Student: What surface does this nanobody cover on its target, a dehydrogenase domain-containing protein from Pseudomonas?

The target: MTIESKDWYAQNNTMPGDQFFRVYGKVTVNHPGIEPVLVPYEGPQFLDLAMRLTLKLVEHEGIFPAVVCEKNVSFSAEALTQNVPFVEIRHEGKRLISMQVQQTC

The starting nanobody: QVQLQESGGGLVQPGGSLRLSCAASGLISSKAVMSWYRQAPGKERELVATTALGTPLAQYADSVKGRFTISRDNAKNTVSLQMNSLKPEDTAVYYCNLRYFSRTGEEEYWGQGTQVTVSS

The two are predicted to dock like this:
Amino acid sequence: MTIESKDWYAQNNTMPGDQFFRVYGKVTVNHPGIEPVLVPYEGPQFLDLAMRLTLKLVEHEGIFPAVVCEKNVSFSAEALTQNVPFVEIRHEGKRLISMQVQQTC
Amino acid sequence: QVQLQESGGGLVQPGGSLRLSCAASGLISSKAVMSWYRQAPGKERELVATTALGTPLAQYADSVKGRFTISRDNAKNTVSLQMNSLKPEDTAVYYCNLRYFSRTGEEEYWGQGTQVTVSS
């Protein structure tokens, strides 16, 4: 199943006193009870200098209308100590999208 | 148009050394990533080493760590792969790869490959 997504960006901020690594995006889901979640990638290494995240779709219990909706998804962590050039989002073992990391300070 | 020019392949005995070079020409981002891949007959293409043009990062496949060294010359947009202590299992066609993001999206380019043969 191909997931529609858009408006991705990744930022590694190294300003003293305000250091973080963040990724944001928007993901289209089939109903409101589905929550997109970004987690660290735990599969085999690719060795291409990309930081990887896994997009999971978490189904919440309950009864939900069958309404396609767009949800924000984000990932936050401590700033990366190395200036990795790319972030890649994977879903169900496949590459969803890659993006350049914005290095800010 | 970006063009990749590879050189340095050849025939060498086990335990020998070779140095591959890949020169990128054309308009490219200073944040590009350059890689060496290899493909032995009947096998899938595999990543060997990667470096970034904009930062001093490098990664290596486990099978080549300690034997291969990737290096770069940012002024010439050139990446080299020093291959020491070569083994017969290093025999493959070696390909240069370049990736970066332009205003129109993700760009990827491949060289035509250079043969490395390690044989007695």

Tutor: Numbering each chain sequentially, it covers target loops at Leu47 to Leu49 and Gln82 to Pro85, plus strand residues including Phe86, Arg95 and Ser98 to Gln100. Every structure and effect here is computed, with no experimental confirmation.

Student: So if I introduce p.Gly105Thr, at a CDR3 position with no steady target contact, does binding go down?

Tutor: Yes, predicted binding drops, and the nanobody cannot be placed reliably. The contacts don't explain why.

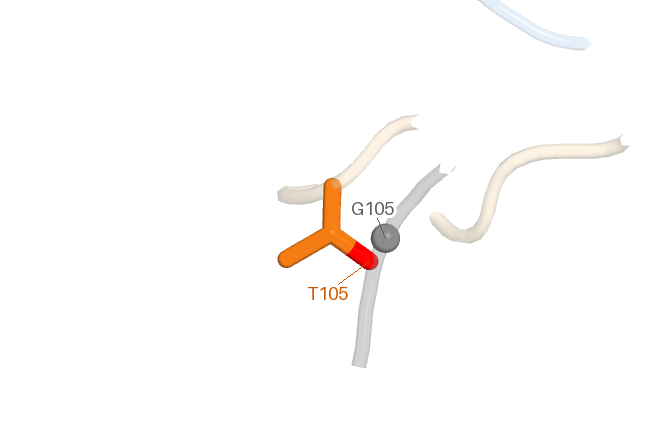
Binder p.Gly105Thr, with no target residue near enough to draw; close-ups show old side chains gray, new ones orange and target residues blue. Only one of the repeated predictions is pictured each time, with dashes for its possible hydrogen bonds; the text counts only contacts that most of the models share.

Student: Is p.Leu57Met/p.Phe101Leu an upgrade? Binder Leu57 in CDR2 touches target Leu49, Gln82 and Val84; CDR3's Phe101 touches target Phe86 and Ser98 to Gln100.

Tutor: No, a predicted downgrade, with an uncertain pose. Losing the aromatic ring may hurt, but either substitution could be responsible.

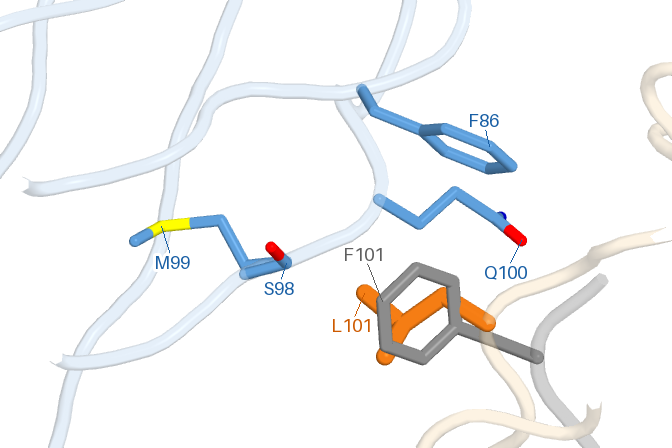
Binder p.Phe101Leu, overlaid on the earlier pose, with target Phe86, Ser98, Met99 and Gln100.

Student: Does binding rise after p.Ser30Gly? This CDR1 serine has no lasting target contact.

Tutor: No, it is predicted to fall, and no dependable pose emerges. Glycine might loosen the loop unhelpfully in this particular sequence.

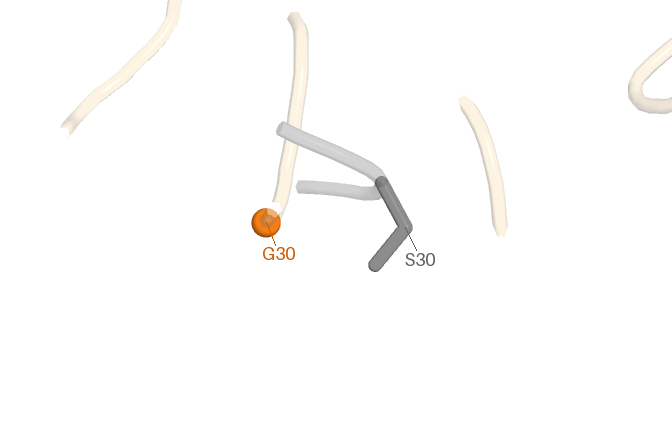
Binder p.Ser30Gly, overlaid on the earlier pose.

Student: How does p.Ala58Pro/p.Phe101Tyr affect affinity? Binder Ala58 grazes target Leu49, and Phe101 lies against target Phe86 and the nearby strand.

Tutor: Predicted affinity decreases, and the placement is unclear. Proline could strain CDR2, or tyrosine's hydroxyl could be awkward to bury.

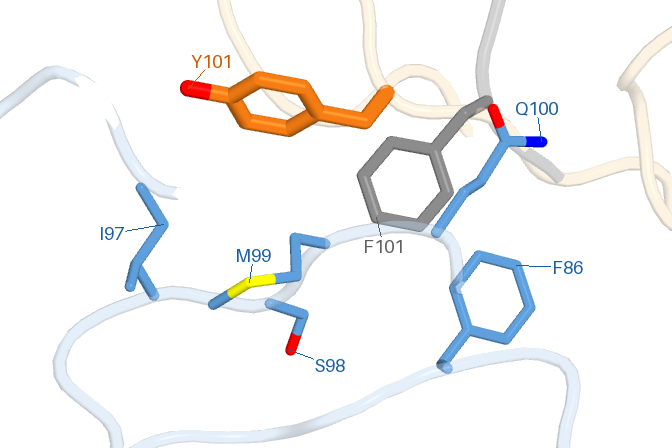
Binder p.Phe101Tyr with target Phe86 and Ile97 to Gln100.

Student: Is p.Arg99Glu/p.Phe101Leu stronger or weaker than the running best? It replaces that same ring and binder Arg99, which salt-bridges target Asp48 and touches Phe86.

Tutor: Weaker, as modelled, with no trustworthy pose. Glutamate would plausibly repel target Asp48, though the ring is lost too. The start remains the running best.

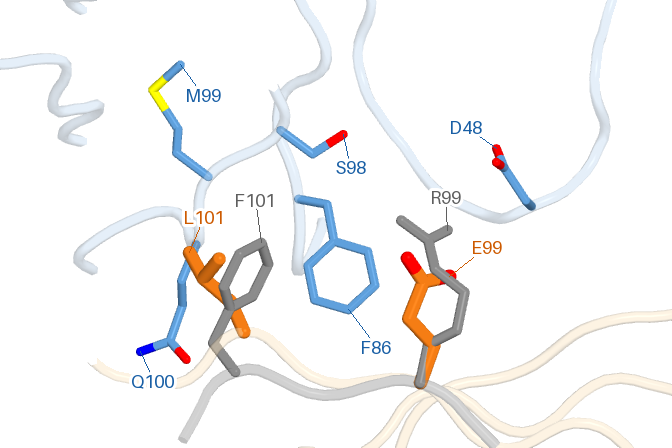
Binder p.Arg99Glu/p.Phe101Leu, overlaid on the earlier pose, with target Asp48, Phe86 and Ser98 to Gln100.

Student: If I introduce p.Pro56Asp/p.Ser102Tyr, in CDR2 and CDR3, does binding go down? Neither old residue steadily touches the target.

Tutor: No, predicted binding goes up greatly, and both are kept. Binder Tyr102 and Arg103 form backbone-to-backbone hydrogen bonds with target Gln100, while binder Phe101 trades packing against Met99 and Gln100 for a backbone bond to Gln100. Binder Ala52 meets target Pro85; the new Asp56 has no steady partner. CDR3 pairing with the target strand probably helps, but neither substitution is isolated.

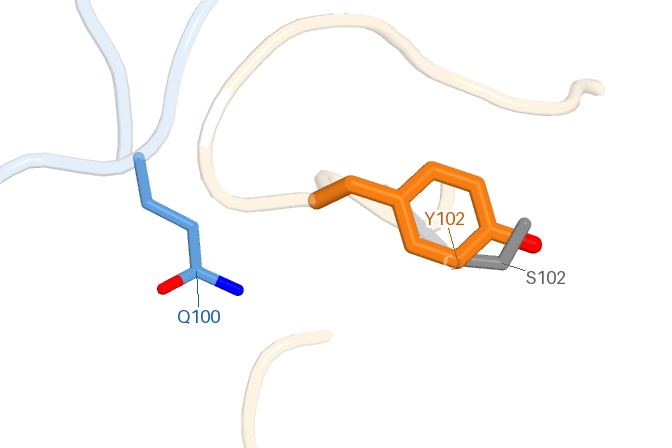
Binder p.Ser102Tyr with target Gln100, the old binder overlaid on the variant's pose.

Student: Is p.Lys31Asn/p.Gly105Thr an upgrade? Binder Lys31 in CDR1 now rests against target Gln100, and Gly105 shares a backbone hydrogen bond with target Ser98.

Tutor: Yes, a predicted upgrade, and both carry forward. Asn31 brushes target Pro85 and Gln100, while Thr105 makes no steady contact. Binder Gly54 gains a hydrogen bond to target Asn83, and CDR3's bonds to Gln100 reshuffle, with Tyr102 losing its own. Since Thr105 alone hurts the starting design, either Asn31 or the changed context may account for the gain.

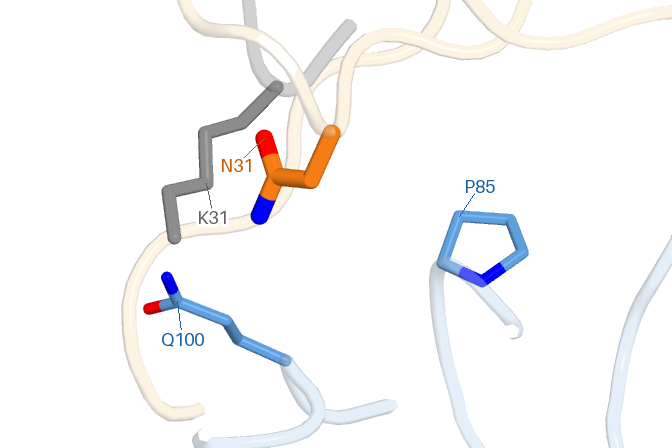
Binder p.Lys31Asn with target Pro85 and Gln100.

Student: Determine whether binding rises after p.Ala52Phe/p.Gly54His, at the CDR2 residues that touch target Pro85 and bond to Asn83, respectively.

Tutor: No, computed binding falls sharply. Phe52 reaches target Val84 and Pro85, but His54 loses the Asn83 bond, and binder Thr50 and Gln59 lose bonds to the target backbone at Leu47 and Asp48. The added bulk seems to disturb a close fit.

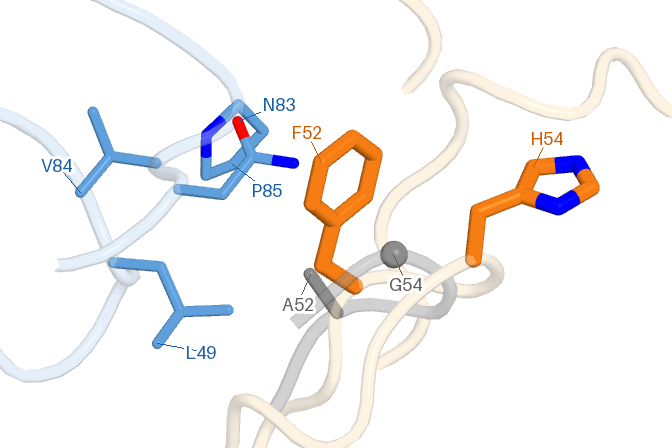
Binder p.Ala52Phe/p.Gly54His with target Leu49 and Asn83 to Pro85.

Student: Evaluate the effect of p.Arg99Lys, at the binder's salt bridge to target Asp48.

Tutor: Modelled affinity decreases. Lysine keeps the charge yet finds no steady partner, and binder Gln59 loses its bond to Asp48. Arginine's reach and forked guanidinium group probably matter.

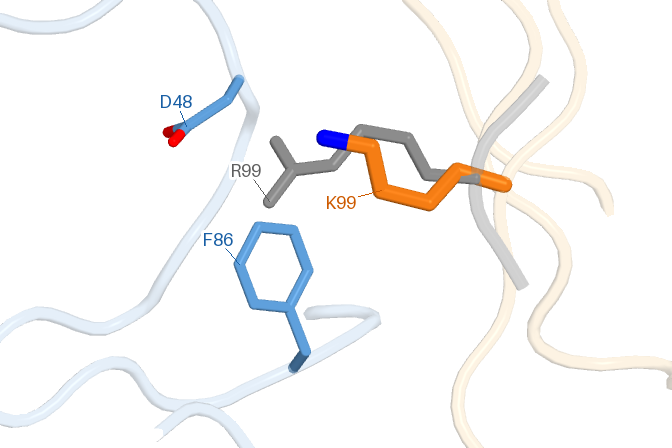
Binder p.Arg99Lys with target Asp48 and Phe86.

Student: Which describes p.Ala52Asn/p.Leu57Asn, stronger or weaker? Binder Ala52 sits against target Pro85, and Leu57 against target Leu49 and Gln82.

Tutor: Much weaker, by prediction, and the docking is unresolved. Polar amides likely suit this largely hydrophobic patch poorly, though their separate effects are unknown.

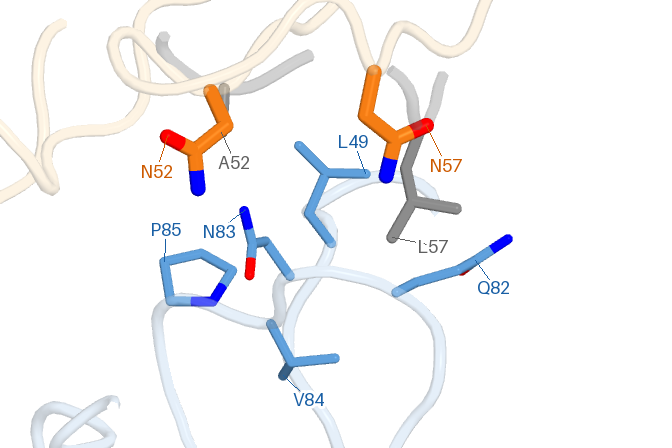
Binder p.Ala52Asn/p.Leu57Asn with target Leu49 and Gln82 to Pro85.

Student: Binder Tyr102 now only skims target Gln100. If I introduce p.Tyr102Phe, does binding go down?

Tutor: No, predicted binding holds about steady, so tyrosine stays. Phenylalanine makes the same light touch, suggesting that the hydroxyl contributes little.

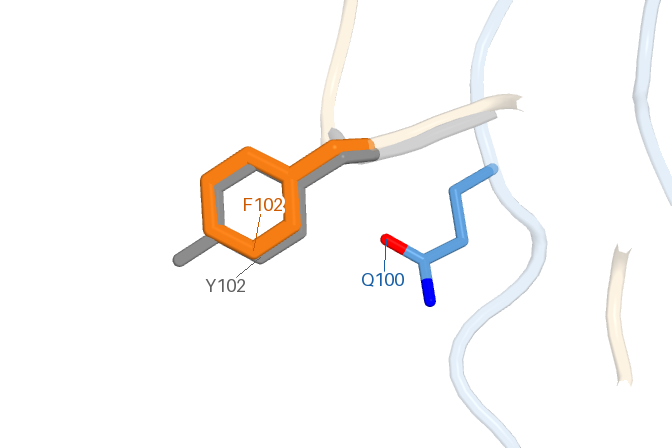
Binder p.Tyr102Phe with target Gln100.

Student: Is p.Ser30Gly an upgrade on the present running best? The serine still lacks a steady contact.

Tutor: Yes, a predicted upgrade this time, and it is kept. Gly30 only grazes target Gln100, but neighbouring Asn31 now nestles against Gln100 and bonds to the target's Val101 backbone. Binder Thr55 also bonds to target Asn83. Glycine's flexibility may pay only once the surrounding residues can exploit it.

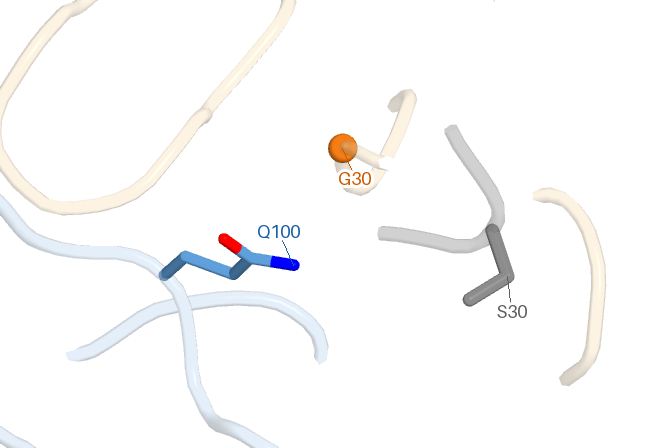
Binder p.Ser30Gly with target Gln100, the old binder overlaid on the variant's pose.

Student: Does binding rise after p.Asn31His/p.Gln59Trp? Binder Asn31 bonds to the target backbone at Pro85 and Val101, and Gln59 lies against target Leu47 and Leu49.

Tutor: No, it is expected to fall steeply, with no credible pose. Histidine may not reproduce the amide's bonds, or tryptophan may crowd the leucines.

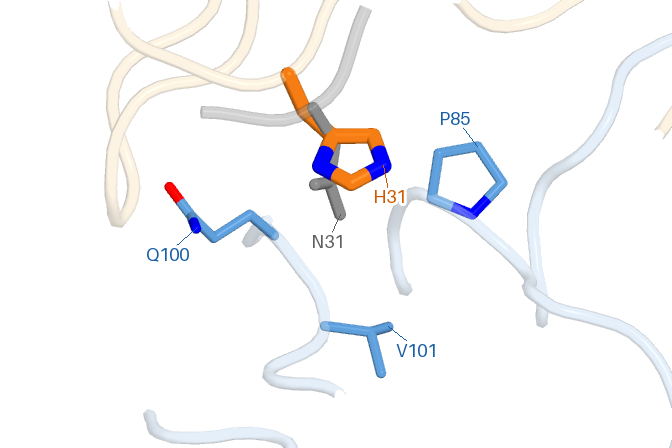
Binder p.Asn31His with target Pro85, Gln100 and Val101.

Student: What does p.Phe101Arg do to affinity? The ring currently contacts target Phe86, Ser98 and Gln100.

Tutor: Predicted affinity decreases greatly. The pose shifts, and Arg101 forms salt bridges with target Asp48 and Glu88 but approaches target Arg52 and Arg95. Binder Asn31 loses its hold on target Pro85 and Gln100. Lost packing and charge repulsion apparently outweigh the new bridges.

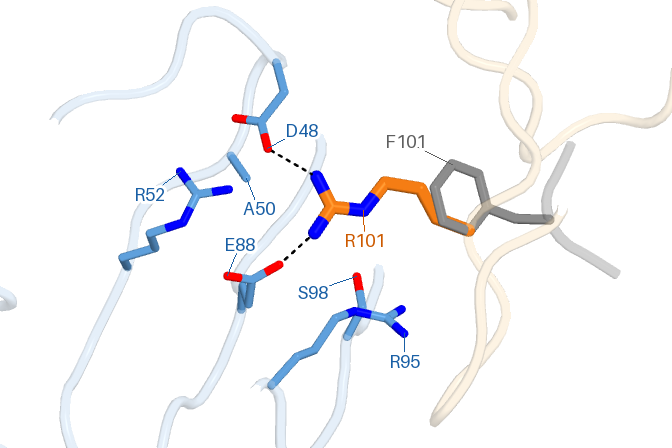
Binder p.Phe101Arg with target Asp48, Arg52, Glu88 and Arg95, the old binder overlaid on the variant's pose.

Student: Is p.Tyr100Leu stronger or weaker than the running best? This CDR3 tyrosine has no persistent target contact.

Tutor: A stronger binder, as predicted, and it carries forward. Leucine has no steady contact either, and binder Thr55 loses its bond to target Asn83, so the contacts leave the gain unexplained.

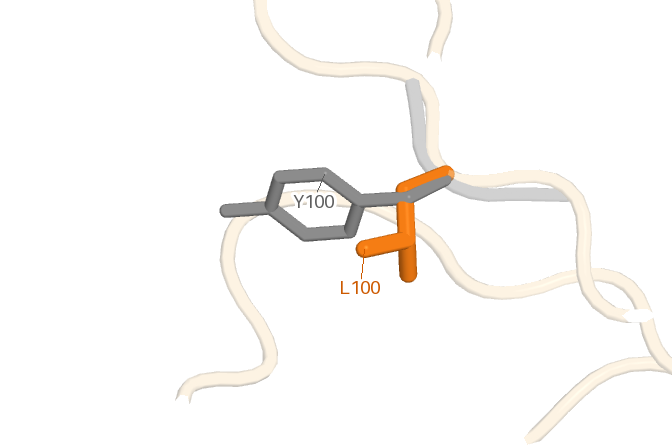
Binder p.Tyr100Leu, with no target residue near enough to draw.

Student: If I introduce p.Thr51Phe, where CDR2 lightly touches target Leu49, does binding go down?

Tutor: Yes, predicted binding drops heavily. Phe51 still only brushes Leu49. Some hydrogen bonds return elsewhere, but binder Gln59 and Arg103 each lose one, to target Asp48 and Gln100 respectively, and binder Thr104 leaves target Ile97. The ring may disturb the loops indirectly.

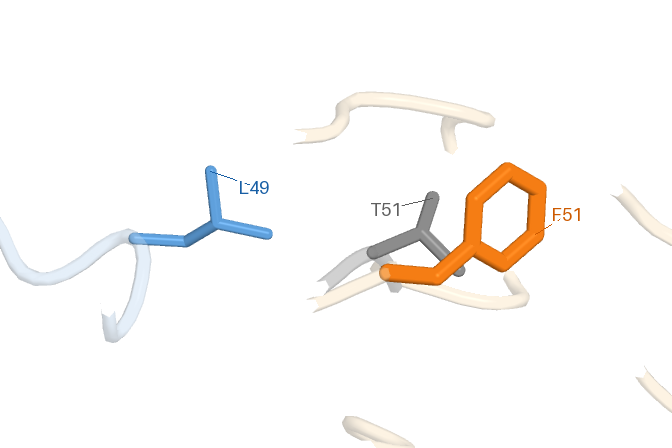
Binder p.Thr51Phe with target Leu49.

Student: Which design is best overall?

Tutor: The one carrying p.Ser30Gly/p.Lys31Asn/p.Pro56Asp/p.Tyr100Leu/p.Ser102Tyr/p.Gly105Thr. Its interface is confidently modelled, and its predicted binding is far better than the start's.

Its sequence: QVQLQESGGGLVQPGGSLRLSCAASGLISGNAVMSWYRQAPGKERELVATTALGTDLAQYADSVKGRFTISRDNAKNTVSLQMNSLKPEDTAVYYCNLRLFYRTTEEEYWGQGTQVTVSS

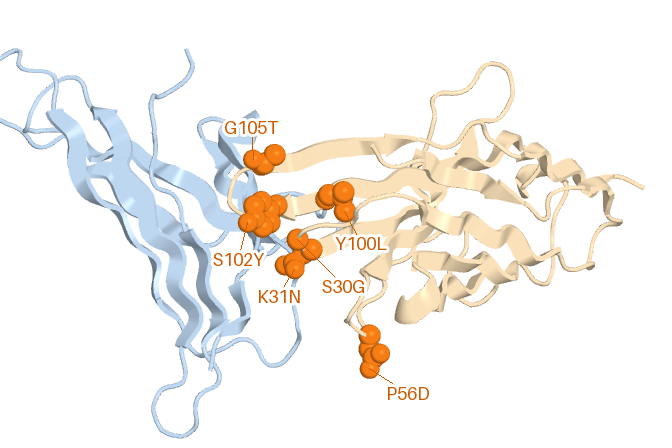
The final complex, with the target pale blue, the binder pale orange and side chains that differ from the start as orange spheres.

Student: So what does this target want from a binder?

Tutor: The predictions favor a CDR3 with arginine at 99 for target Asp48 and phenylalanine at 101 against target Phe86. The backbone of binder Arg103 pairs with target Gln100, Thr104 covers target Trp8 and Ile97, and Glu106 salt-bridges target Arg95. Binder position 102 accepts tyrosine or phenylalanine, and 100 does better with leucine than tyrosine.

In CDR1, they favor Gly30 beside Asn31, whose amide bonds to the target backbone, with Val33 covering target Pro85 and Phe86. In CDR2, they favor small Ala52 against target Pro85, hydrophobic Leu57 against target Leu49, and polar Thr50 and Gln59 bonding to the backbone of target Leu47 and Asp48, though this rests on paired substitutions and modelled contacts.

They argue against replacing binder Arg99 or Phe101, putting a ring at 51 and, less certainly, adding bulk elsewhere in CDR2 or making its hydrophobic contacts polar.